# Reading a minibinder interface, swap by swap

Target, a site-specific integrase from Bacteroidales (possibly a single domain of it): MATFRFELDHKPTRNKTYNLYLMVTAAGKRIKKKTGIQLKRIDDFNPQCKGNNWIRANVPDAKVLDEQLCLMLAQANDAYQELASDGDVSFC

Starting design, a 76-residue minibinder: MSEKLESFKSFEELDREARRRLREAERRIPDGSGRRRRRARLLADKFQYVFALMDGDIEGANKILRKIDRFIDKLL

Predicted complex (target, then binder):
């Protein structure tokens, strides 16, 4: 019921970087959270990645950034599991 | 309880109490027309609350919890 994706804002910041967001869609609502990651180029982000490789390898510390994104995604998914499951615990 | 949620000294204490309150609020949403929409609203507020905690924004998290309490009061 909830979907999670990372999205890069194409509107540059004052420092000519681009903010990366976690976008949550749940029951028709879109909730946006800053990741705290800013990229220098739009092409540094791969939204169509497979296997949690959102940051292109040529970016300094790309692996560290991908790990931070994985942690954030896990925290959001954990919150979804706990918050949604109270209403959906029963079988049958 | 119509009283405002008090600030807690630690994020862990706040998160534990708030999760308990949020789970209770979902259980109290009435059956019938509009239940799906009300549950969706509550779920979105739950994520906004979690996101505020992840940022260390205790004031923002408390504001969202007070918003949720007001939402529940209107249902009862």
């Amino acid at each position: 019921m909830a979907t999670f994706r990372f999205e890069l804002d194409h509107k540059p910041t004052r420092n000519k970087t681009y903010n990366l967001y976690l976008m949550v869609t749940a029951a028709g609502k879109r909730i946006k959270k800053k990741t705290g990651i800013q990229l220098k180029r739009i092409d540094d982000f791969n939204p169509q990645c497979k296997g949690n490789n959102w940051i292109r390898a040529n970016v300094p510390d790309a692996k560290v950034l991908d790990e931070q994104l994985c942690l954030m995604l896990a925290q959001a998914n954990d919150a979804y599991q706990e918050l949604a499951s109270d209403g959906d615990v029963s079988f049958c | 309880m119509s009283e405002k949620l008090e600030s807690f000294k630690s994020f862990e204490e706040l998160d534990r109490e708030a999760r308990r309150r949020l789970r209770e609020a979902e259980r109290r949403i009435p059956d019938g027309s509009g239940r799906r929409r009300r549950r969706a609203r509550l779920l979105a507020d739950k994520f906004q609350y979690v996101f505020a905690l992840m940022d260390g924004d205790i004031e923002g998290a408390n504001k969202i919890l007070r918003k949720i309490d007001r939402f529940i009061d209107k249902l009862l």

The target site joins strands carrying Val24, Ile31 and Lys33 to a helix carrying Tyr80, Glu82 and Leu83, with loops alongside. The binder meets it with its first two helices.

Every structure and outcome here is computed, and none is measured. Each candidate is compared with the parent, the best design so far. Swapped residues are always the binder's.

## Candidate 1

Arginine 39 forms a salt bridge with target Asp88, while lysine 46 contacts target Leu83 and hydrogen-bonds to its backbone. Would swapping arginine 39 to threonine and lysine 46 to tryptophan impair recognition?

Prediction: No, recognition stays about steady, and the parent remains. Thr39 meets target Phe91, and Trp46 rests on Leu83. The lost polar links seem dispensable, or are offset by nonpolar contact.

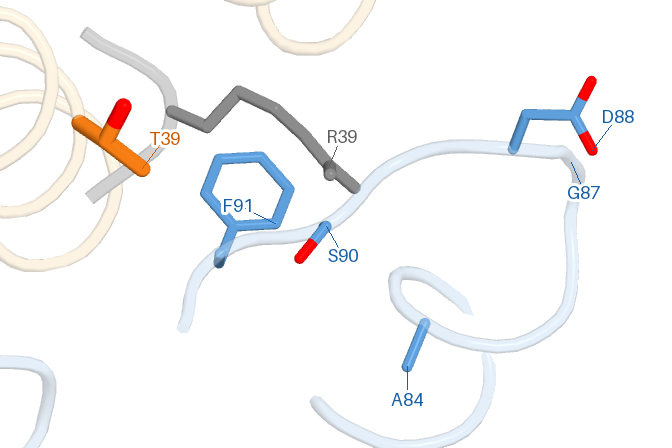
Arginine 39 to threonine near target Asp88 and Phe91, with the old side chain gray, the new orange and target residues blue. Throughout, dashed lines are the polar contacts of just the one model drawn; the text counts only contacts that most of the models share.

## Candidate 2

In helix 2, phenylalanine 47 contacts target Phe4, Val24 and Tyr80, and phenylalanine 51 contacts Leu22, Val24, Ile31 and Lys33. With phenylalanine 47 to proline and phenylalanine 51 to tyrosine, does the binder hold on as well?

Prediction: No, it holds less well, and has no dependable placement. Proline may disrupt the helix, and tyrosine brings a hydroxyl to a greasy patch.

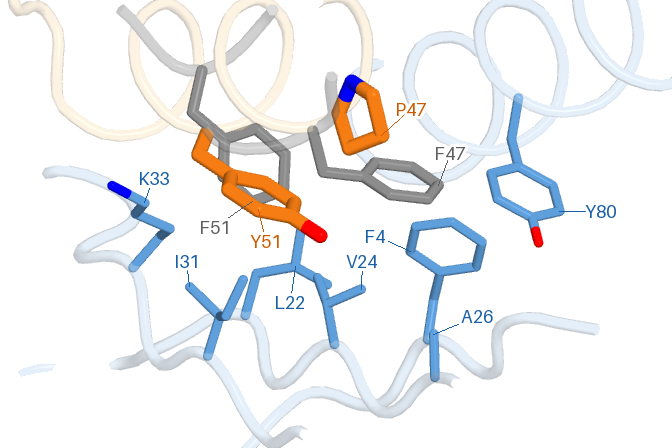
Phenylalanine 47 to proline and phenylalanine 51 to tyrosine, by target Val24, Ile31 and Tyr80.

## Candidate 3

What do arginine 39 to lysine, alanine 44 to asparagine, phenylalanine 47 to arginine and aspartate 55 to serine do to binding? The old residues meet target Asp88, Ile31, the Val24/Tyr80 patch and Lys33, respectively.

Prediction: They weaken it, leaving the pose uncertain. A charge on the nonpolar patch may be costly, as may losing the Lys33 salt bridge.

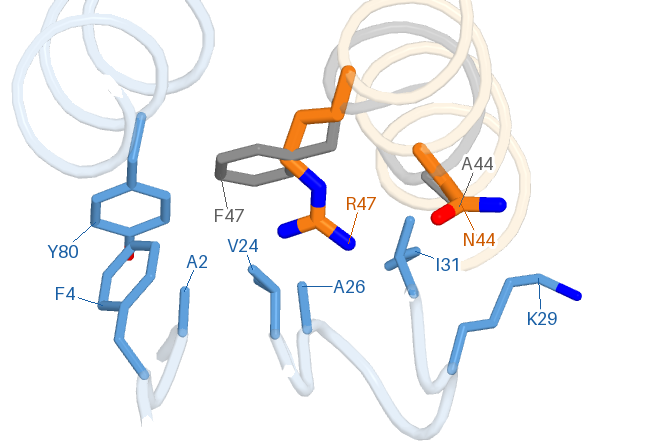
Phenylalanine 47 to arginine and alanine 44 to asparagine, overlaid on the parent's pose near target Val24 and Ile31.

## Candidate 4

Arginine 41 only grazes target Lys29, while phenylalanine 51 covers the strands. Should arginine 41 to glutamine with phenylalanine 51 to leucine keep, gain or lose binding?

Prediction: Likely to lose it, with no reliable pose. Leucine is nonpolar but may cover less of the strands than a broad ring does.

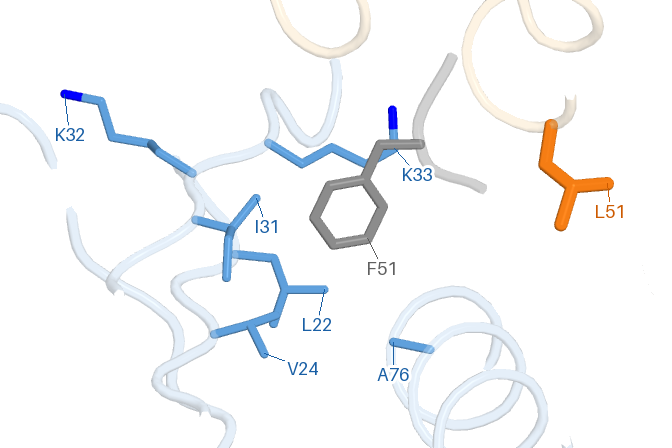
Phenylalanine 51 to leucine, overlaid on the parent's pose near target Leu22, Val24 and Ile31.

## Candidate 5

Glutamate 26, in helix 1, lies against target Gly87, and phenylalanine 51 against Val24 and its neighbors. True or false: glutamate 26 to aspartate with phenylalanine 51 to histidine impairs recognition?

Prediction: True, and the docking becomes doubtful. Histidine's smaller, more polar ring may suit the strands poorly, though the shorter acid could also contribute.

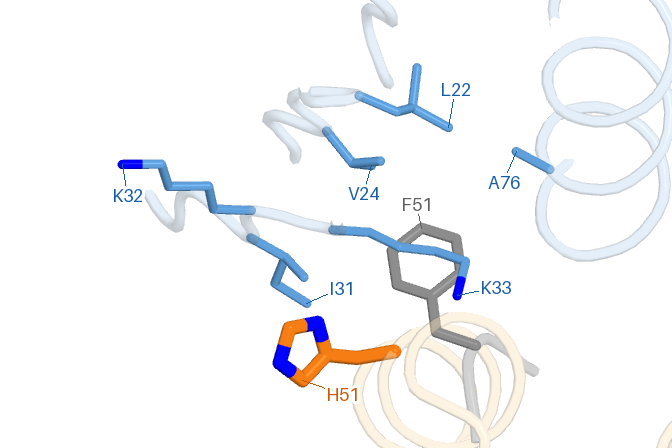
Phenylalanine 51 to histidine, by target Val24, Ile31 and Lys33.

## Candidate 6

This candidate swaps arginine 39 to lysine, phenylalanine 47 to methionine, phenylalanine 51 to isoleucine and methionine 54 to tyrosine. Arg39 pairs with target Asp88, the rings share Val24, and Met54 touches Lys33, Met72 and Gln75. Does it hold on as before?

Prediction: No, less well, and without a clear binding position. The central residues stay largely hydrophobic, so shape probably matters too.

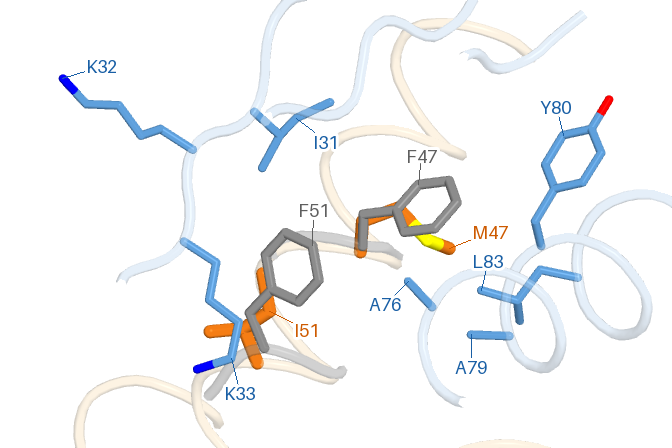
Phenylalanine 47 to methionine and phenylalanine 51 to isoleucine, overlaid on the parent's pose near target Ile31 and Tyr80.

## Candidate 7

How do phenylalanine 47 to tyrosine and phenylalanine 51 to aspartate affect binding? The original rings span the target from Tyr80 to Ile31.

Prediction: Binding weakens, and no trustworthy pose emerges. Despite nearby target Lys33, aspartate probably pays heavily for shedding water against nonpolar side chains.

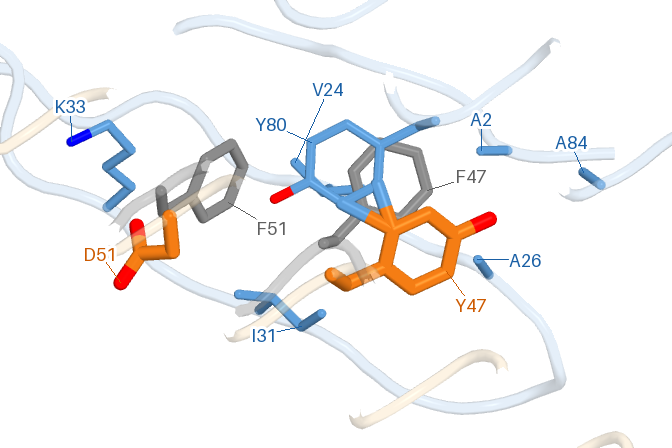
Phenylalanine 47 to tyrosine and phenylalanine 51 to aspartate, by target Val24, Lys33 and Tyr80.

## Candidate 8

The swaps are leucine 22 to valine, glutamate 26 to aspartate, phenylalanine 47 to arginine and glutamine 48 to glutamate. The old residues touch target Leu83, Gly87, the Val24/Tyr80 patch and, faintly, Ile31. Is binding kept, gained or lost?

Prediction: Some is likely lost, and the placement is unsure. Arg47 is again a suspect, though never tested alone.

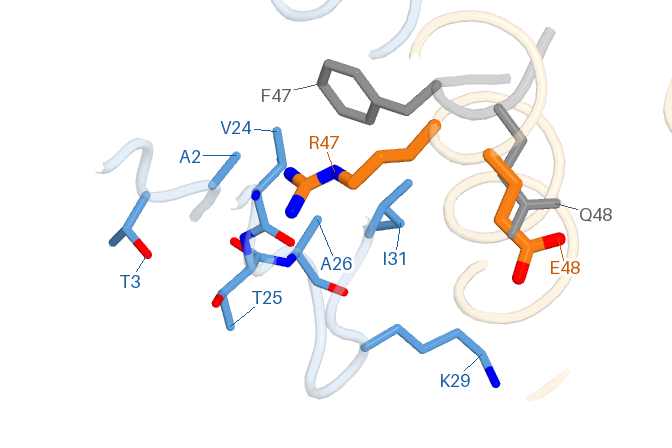
Phenylalanine 47 to arginine and glutamine 48 to glutamate, overlaid on the parent's pose near target Val24 and Ile31.

## Candidate 9

Glutamate 26 borders target Gly87, and methionine 54 reaches between Lys33 and Met72. Would glutamate 26 to phenylalanine with methionine 54 to alanine impair recognition?

Prediction: Yes, it would, leaving the arrangement unresolved. Alanine probably cannot bridge the target's strand and helix, and the new ring may crowd its loop.

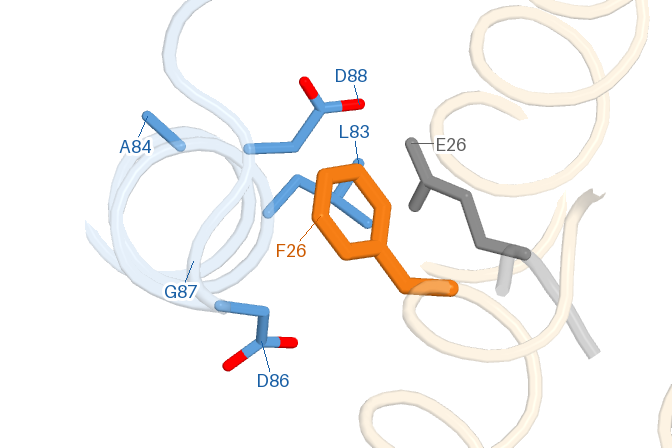
Glutamate 26 to phenylalanine, near target Asp86, Gly87 and Asp88.

## Candidate 10

Does the binder hold on as well with arginine 23 to isoleucine, alanine 44 to threonine, lysine 46 to arginine and methionine 54 to aspartate? The old residues meet target Asp86, Ile31, Leu83 and the Met72 area, respectively.

Prediction: No, its hold weakens and its pose is unclear. Losing Arg23's salt bridge and putting a charge at 54 are both plausible causes.

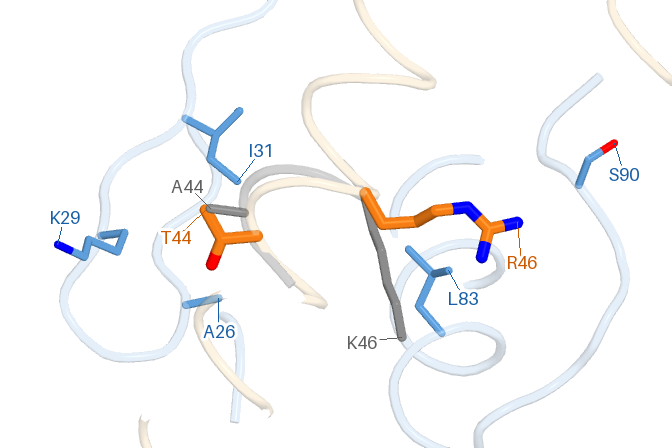
Alanine 44 to threonine and lysine 46 to arginine, near target Ile31 and Leu83.

## Candidate 11

Arginine 19 forms a salt bridge with target Glu82, and alanine 44 sits against Ile31. What do arginine 19 to glutamate and alanine 44 to leucine do to binding?

Prediction: They weaken it, with no convincing placement. Glu19 may repel target Glu82, and leucine may need more room than position 44 offers.

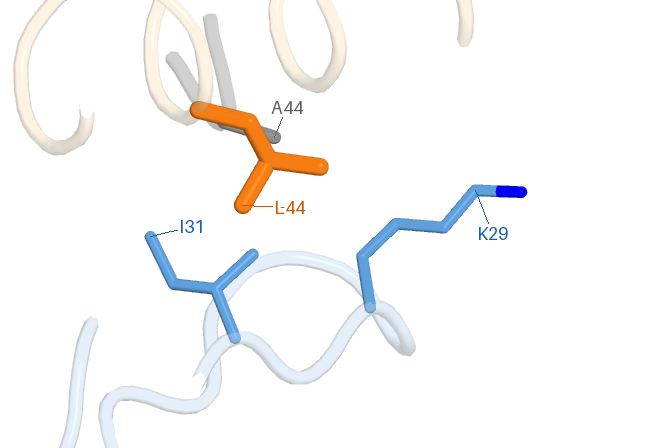
Alanine 44 to leucine, beside target Lys29 and Ile31.

## Candidate 12

Lysine 46 engages target Leu83, while isoleucine 64, in helix 3, has no lasting target contact. Should lysine 46 to arginine with isoleucine 64 to valine keep, gain or lose binding?

Prediction: Likely to lose it, and the pose is uncertain. Both swaps are conservative, and the contacts do not explain the result.

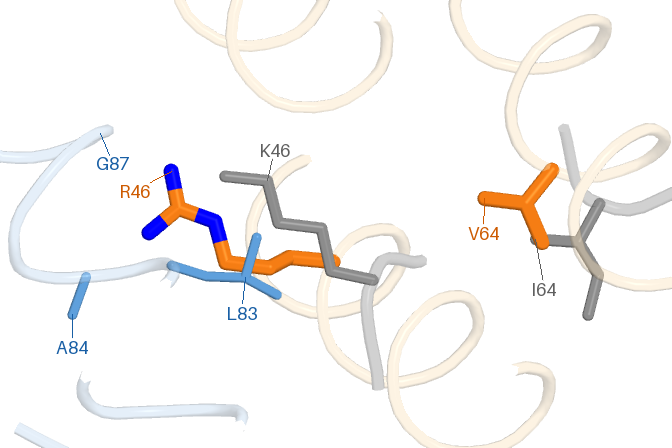
Lysine 46 to arginine and isoleucine 64 to valine, with target Leu83, Ala84 and Gly87.

## Candidate 13

True or false: arginine 23 to methionine, glutamate 26 to arginine, leucine 43 to lysine and lysine 46 to phenylalanine together impair recognition? The old residues touch target Asp86, Gly87, the Ala26/Tyr80 surface and Leu83, respectively.

Prediction: True, and no dependable docking is found. The Asp86 salt bridge cannot form, and Lys43 brings charge to a nonpolar surface. Either could hurt.

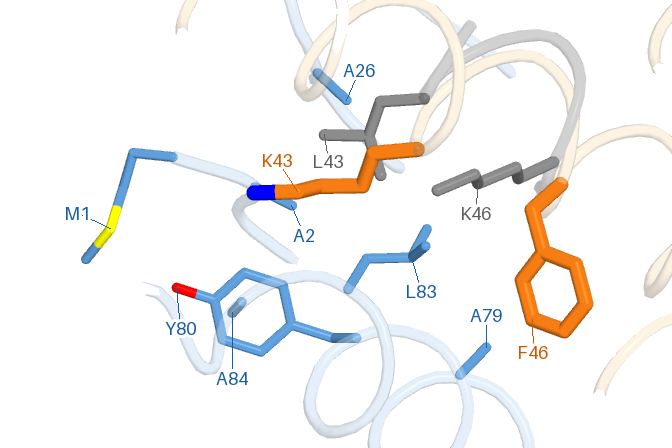
Leucine 43 to lysine and lysine 46 to phenylalanine, near target Ala26, Tyr80 and Leu83.

## Candidate 14

The swaps are aspartate 15 to threonine, arginine 39 to tyrosine, leucine 43 to methionine and lysine 46 to methionine. Asp15 makes no regular contact, and the others meet target Asp88, the Ala26/Tyr80 surface and Leu83. Does the binder hold on as well?

Prediction: Yes, and far better. This becomes the parent.

The binder shifts. Thr15 meets target Glu82. Tyr39 and Met43 both touch Ala27 and Phe91, with Tyr39 also hydrogen-bonding to Phe91's backbone and Met43 retaining Ala26. Met46 spans Tyr80 and Leu83. Binder Arg19 trades its salt bridge for contact with Leu83, which binder Tyr49 also reaches. Broader nonpolar coverage probably helps, but no single swap can take the credit.

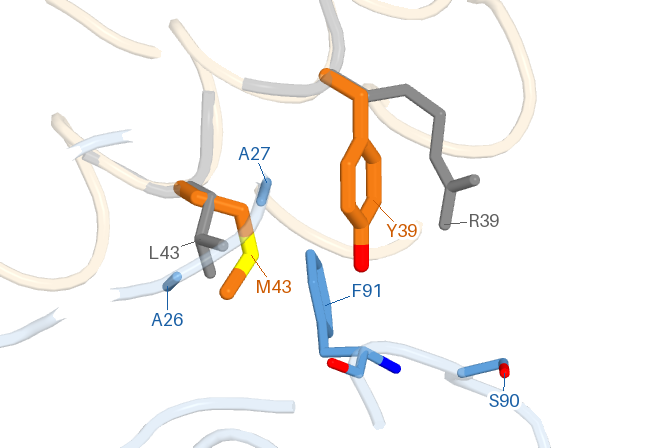
Arginine 39 to tyrosine and leucine 43 to methionine near target Ala27 and Phe91, with the old binder overlaid on the new pose.

## Candidate 15

Alanine 44 now just brushes target Ile31, while phenylalanine 47 contacts Ala2, Phe4, Val24, Ala26 and Tyr80. What do alanine 44 to serine and phenylalanine 47 to isoleucine do to binding?

Prediction: They strengthen it, and both are carried forward.

Ser44 skims target Lys29 and Ile31, and Ile47 fits against Val24, Ile31 and Tyr80. Binder Met43 and Val50 also reach Tyr80, and Arg23 gains a hydrogen bond to target Ser85's backbone. A compact hydrophobic residue at 47 may let its neighbors settle closer.

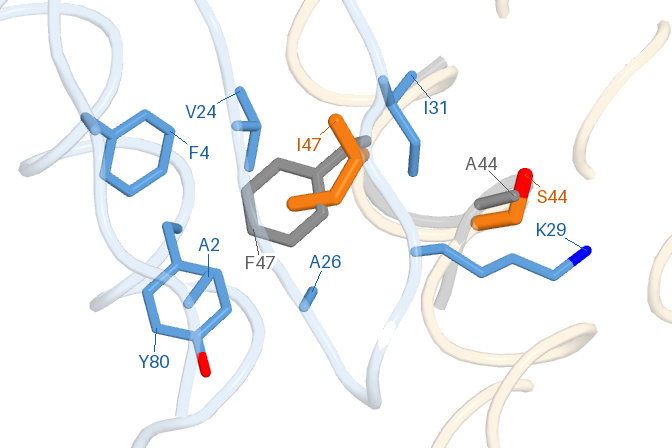
Phenylalanine 47 to isoleucine and alanine 44 to serine, by target Val24, Ile31 and Tyr80.

## Candidate 16

Glutamate 26 now touches target Phe91, and phenylalanine 51 covers Val24, Ile31, Lys32 and Lys33. Should glutamate 26 to leucine with phenylalanine 51 to glutamine keep, gain or lose binding?

Prediction: Likely to lose a great deal, with no credible pose. A polar amide probably replaces the ring poorly, though Leu26 may share the blame.

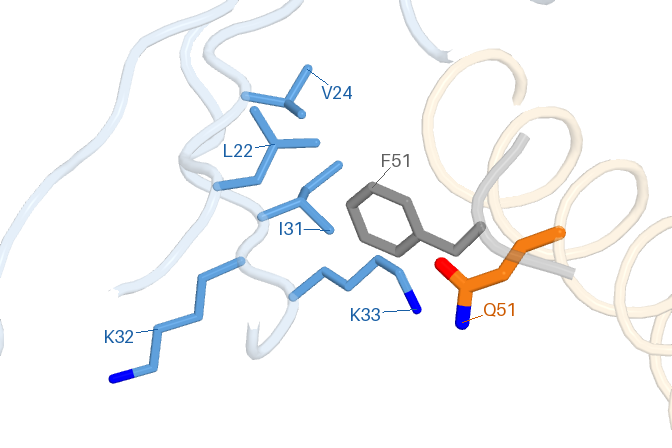
Phenylalanine 51 to glutamine, overlaid on the parent's pose near target Val24, Ile31 and Lys33.

## Candidate 17

Glutamate 26 and tyrosine 39 both touch target Phe91. Tyr39 also contacts Ala27 and hydrogen-bonds to the backbone of Phe91 and Cys92. Would glutamate 26 to leucine with tyrosine 39 to phenylalanine impair recognition?

Prediction: Yes, severely. The binder shifts, Leu26 only grazes target Gly87, and Phe39 keeps just Ala27. Helix 1 gains contacts with target Ala79 and Glu82, but binder Met46 leaves Tyr80. The missing hydroxyl may release the target's tail, yet Leu26 appears in both this large loss and the previous one.

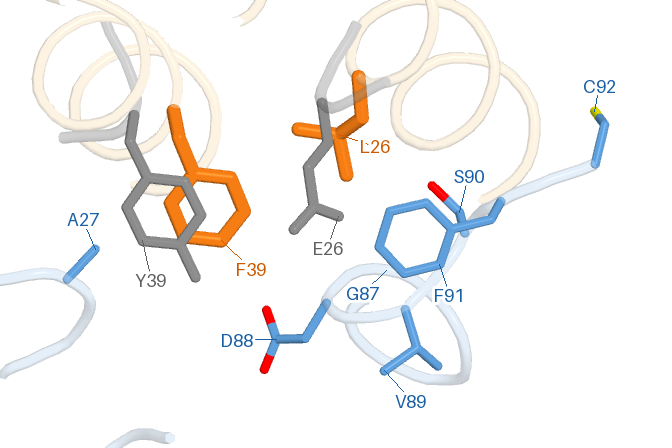
Tyrosine 39 to phenylalanine and glutamate 26 to leucine, near target Ala27, Gly87 and Phe91.

## Candidate 18

Glutamine 48 lightly touches target Ile31, and leucine 53 rests on Ala79. With glutamine 48 to histidine and leucine 53 to lysine, does the binder hold on as well?

Prediction: Yes, and better, making this the parent. His48 remains marginal, while Lys53 forms a salt bridge with target Glu82. That pairing is the likelier source of the gain, although the swaps are not separated.

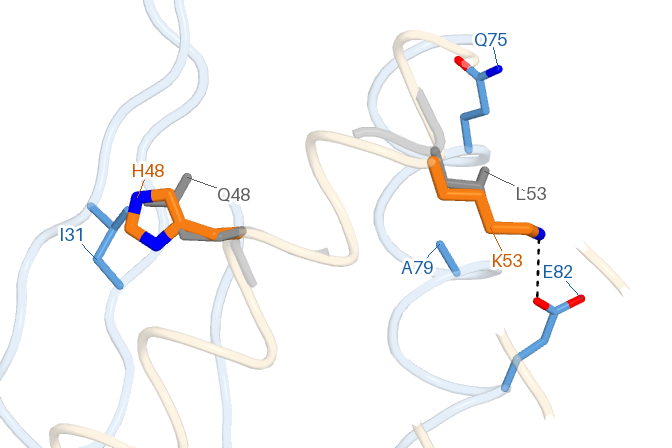
Leucine 53 to lysine and glutamine 48 to histidine, near target Glu82 and Ile31.

## Candidate 19

Arginine 23 pairs with target Asp86 and hydrogen-bonds to Ser85's backbone, while methionine 46 spans Tyr80 and Leu83. What do arginine 23 to tyrosine and methionine 46 to phenylalanine do to binding?

Prediction: They weaken it greatly. Tyr23 touches target Met1 instead, and Phe46 keeps only Tyr80. Binder Leu22 and Tyr49 lose Leu83, and Arg19 loses a hydrogen bond to Ser85. Helix 1 probably loses an anchor. Bulk at 46 is a less persuasive explanation, since the starting design tolerated tryptophan there.

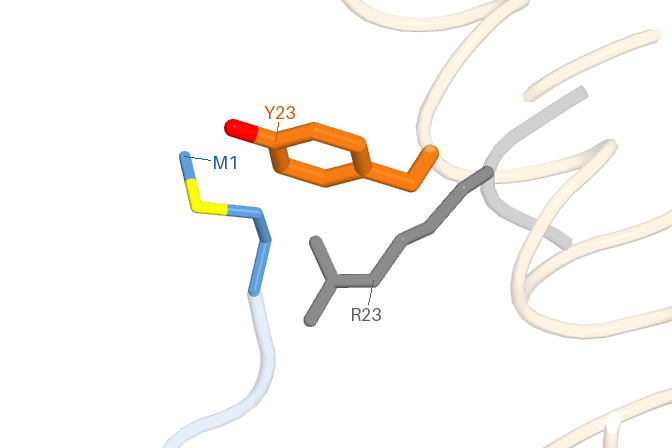
Arginine 23 to tyrosine near target Met1, with the old binder overlaid on the new pose.

## What this target wants

Candidate 18 is the best design, with a confidently modelled interface and far better predicted binding than the start. It carries Thr15, Tyr39, Met43, Ser44, Met46, Ile47, His48 and Lys53.

Final sequence: MSEKLESFKSFEELTREARRRLREAERRIPDGSGRRRRYARLMSDMIHYVFAKMDGDIEGANKILRKIDRFIDKLL

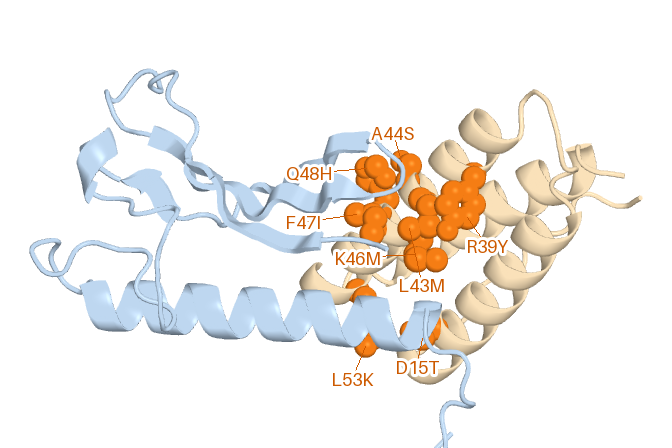
The final complex, with the target pale blue, the binder pale orange and side chains that differ from the start as orange spheres.

The predictions favor a hydrophobic face on binder helix 2. Phe51 covers the target's strands, and compact Ile47 fits among Val24, Ile31 and Tyr80. Flexible methionines at 43, 46 and 54 reach target Ala26, Leu83 and Met72, respectively, while binder Val50 lies against the target's helix. Tyrosine suits position 39, although only its contact with target Ala27 persists in the final model.

Around the rim, they favor complementary charges: binder Arg23 with target Asp86, Lys53 with Glu82, and Asp55 with Lys33. Binder Arg19 adds hydrogen bonds to the target's backbone.

Since swaps always come in groups, the cautions are inferences. The predictions argue against replacing Phe51, Met54, Arg23 or Glu26, against charge at 43 or 47, against proline within helix 2, and against anything larger than serine at 44.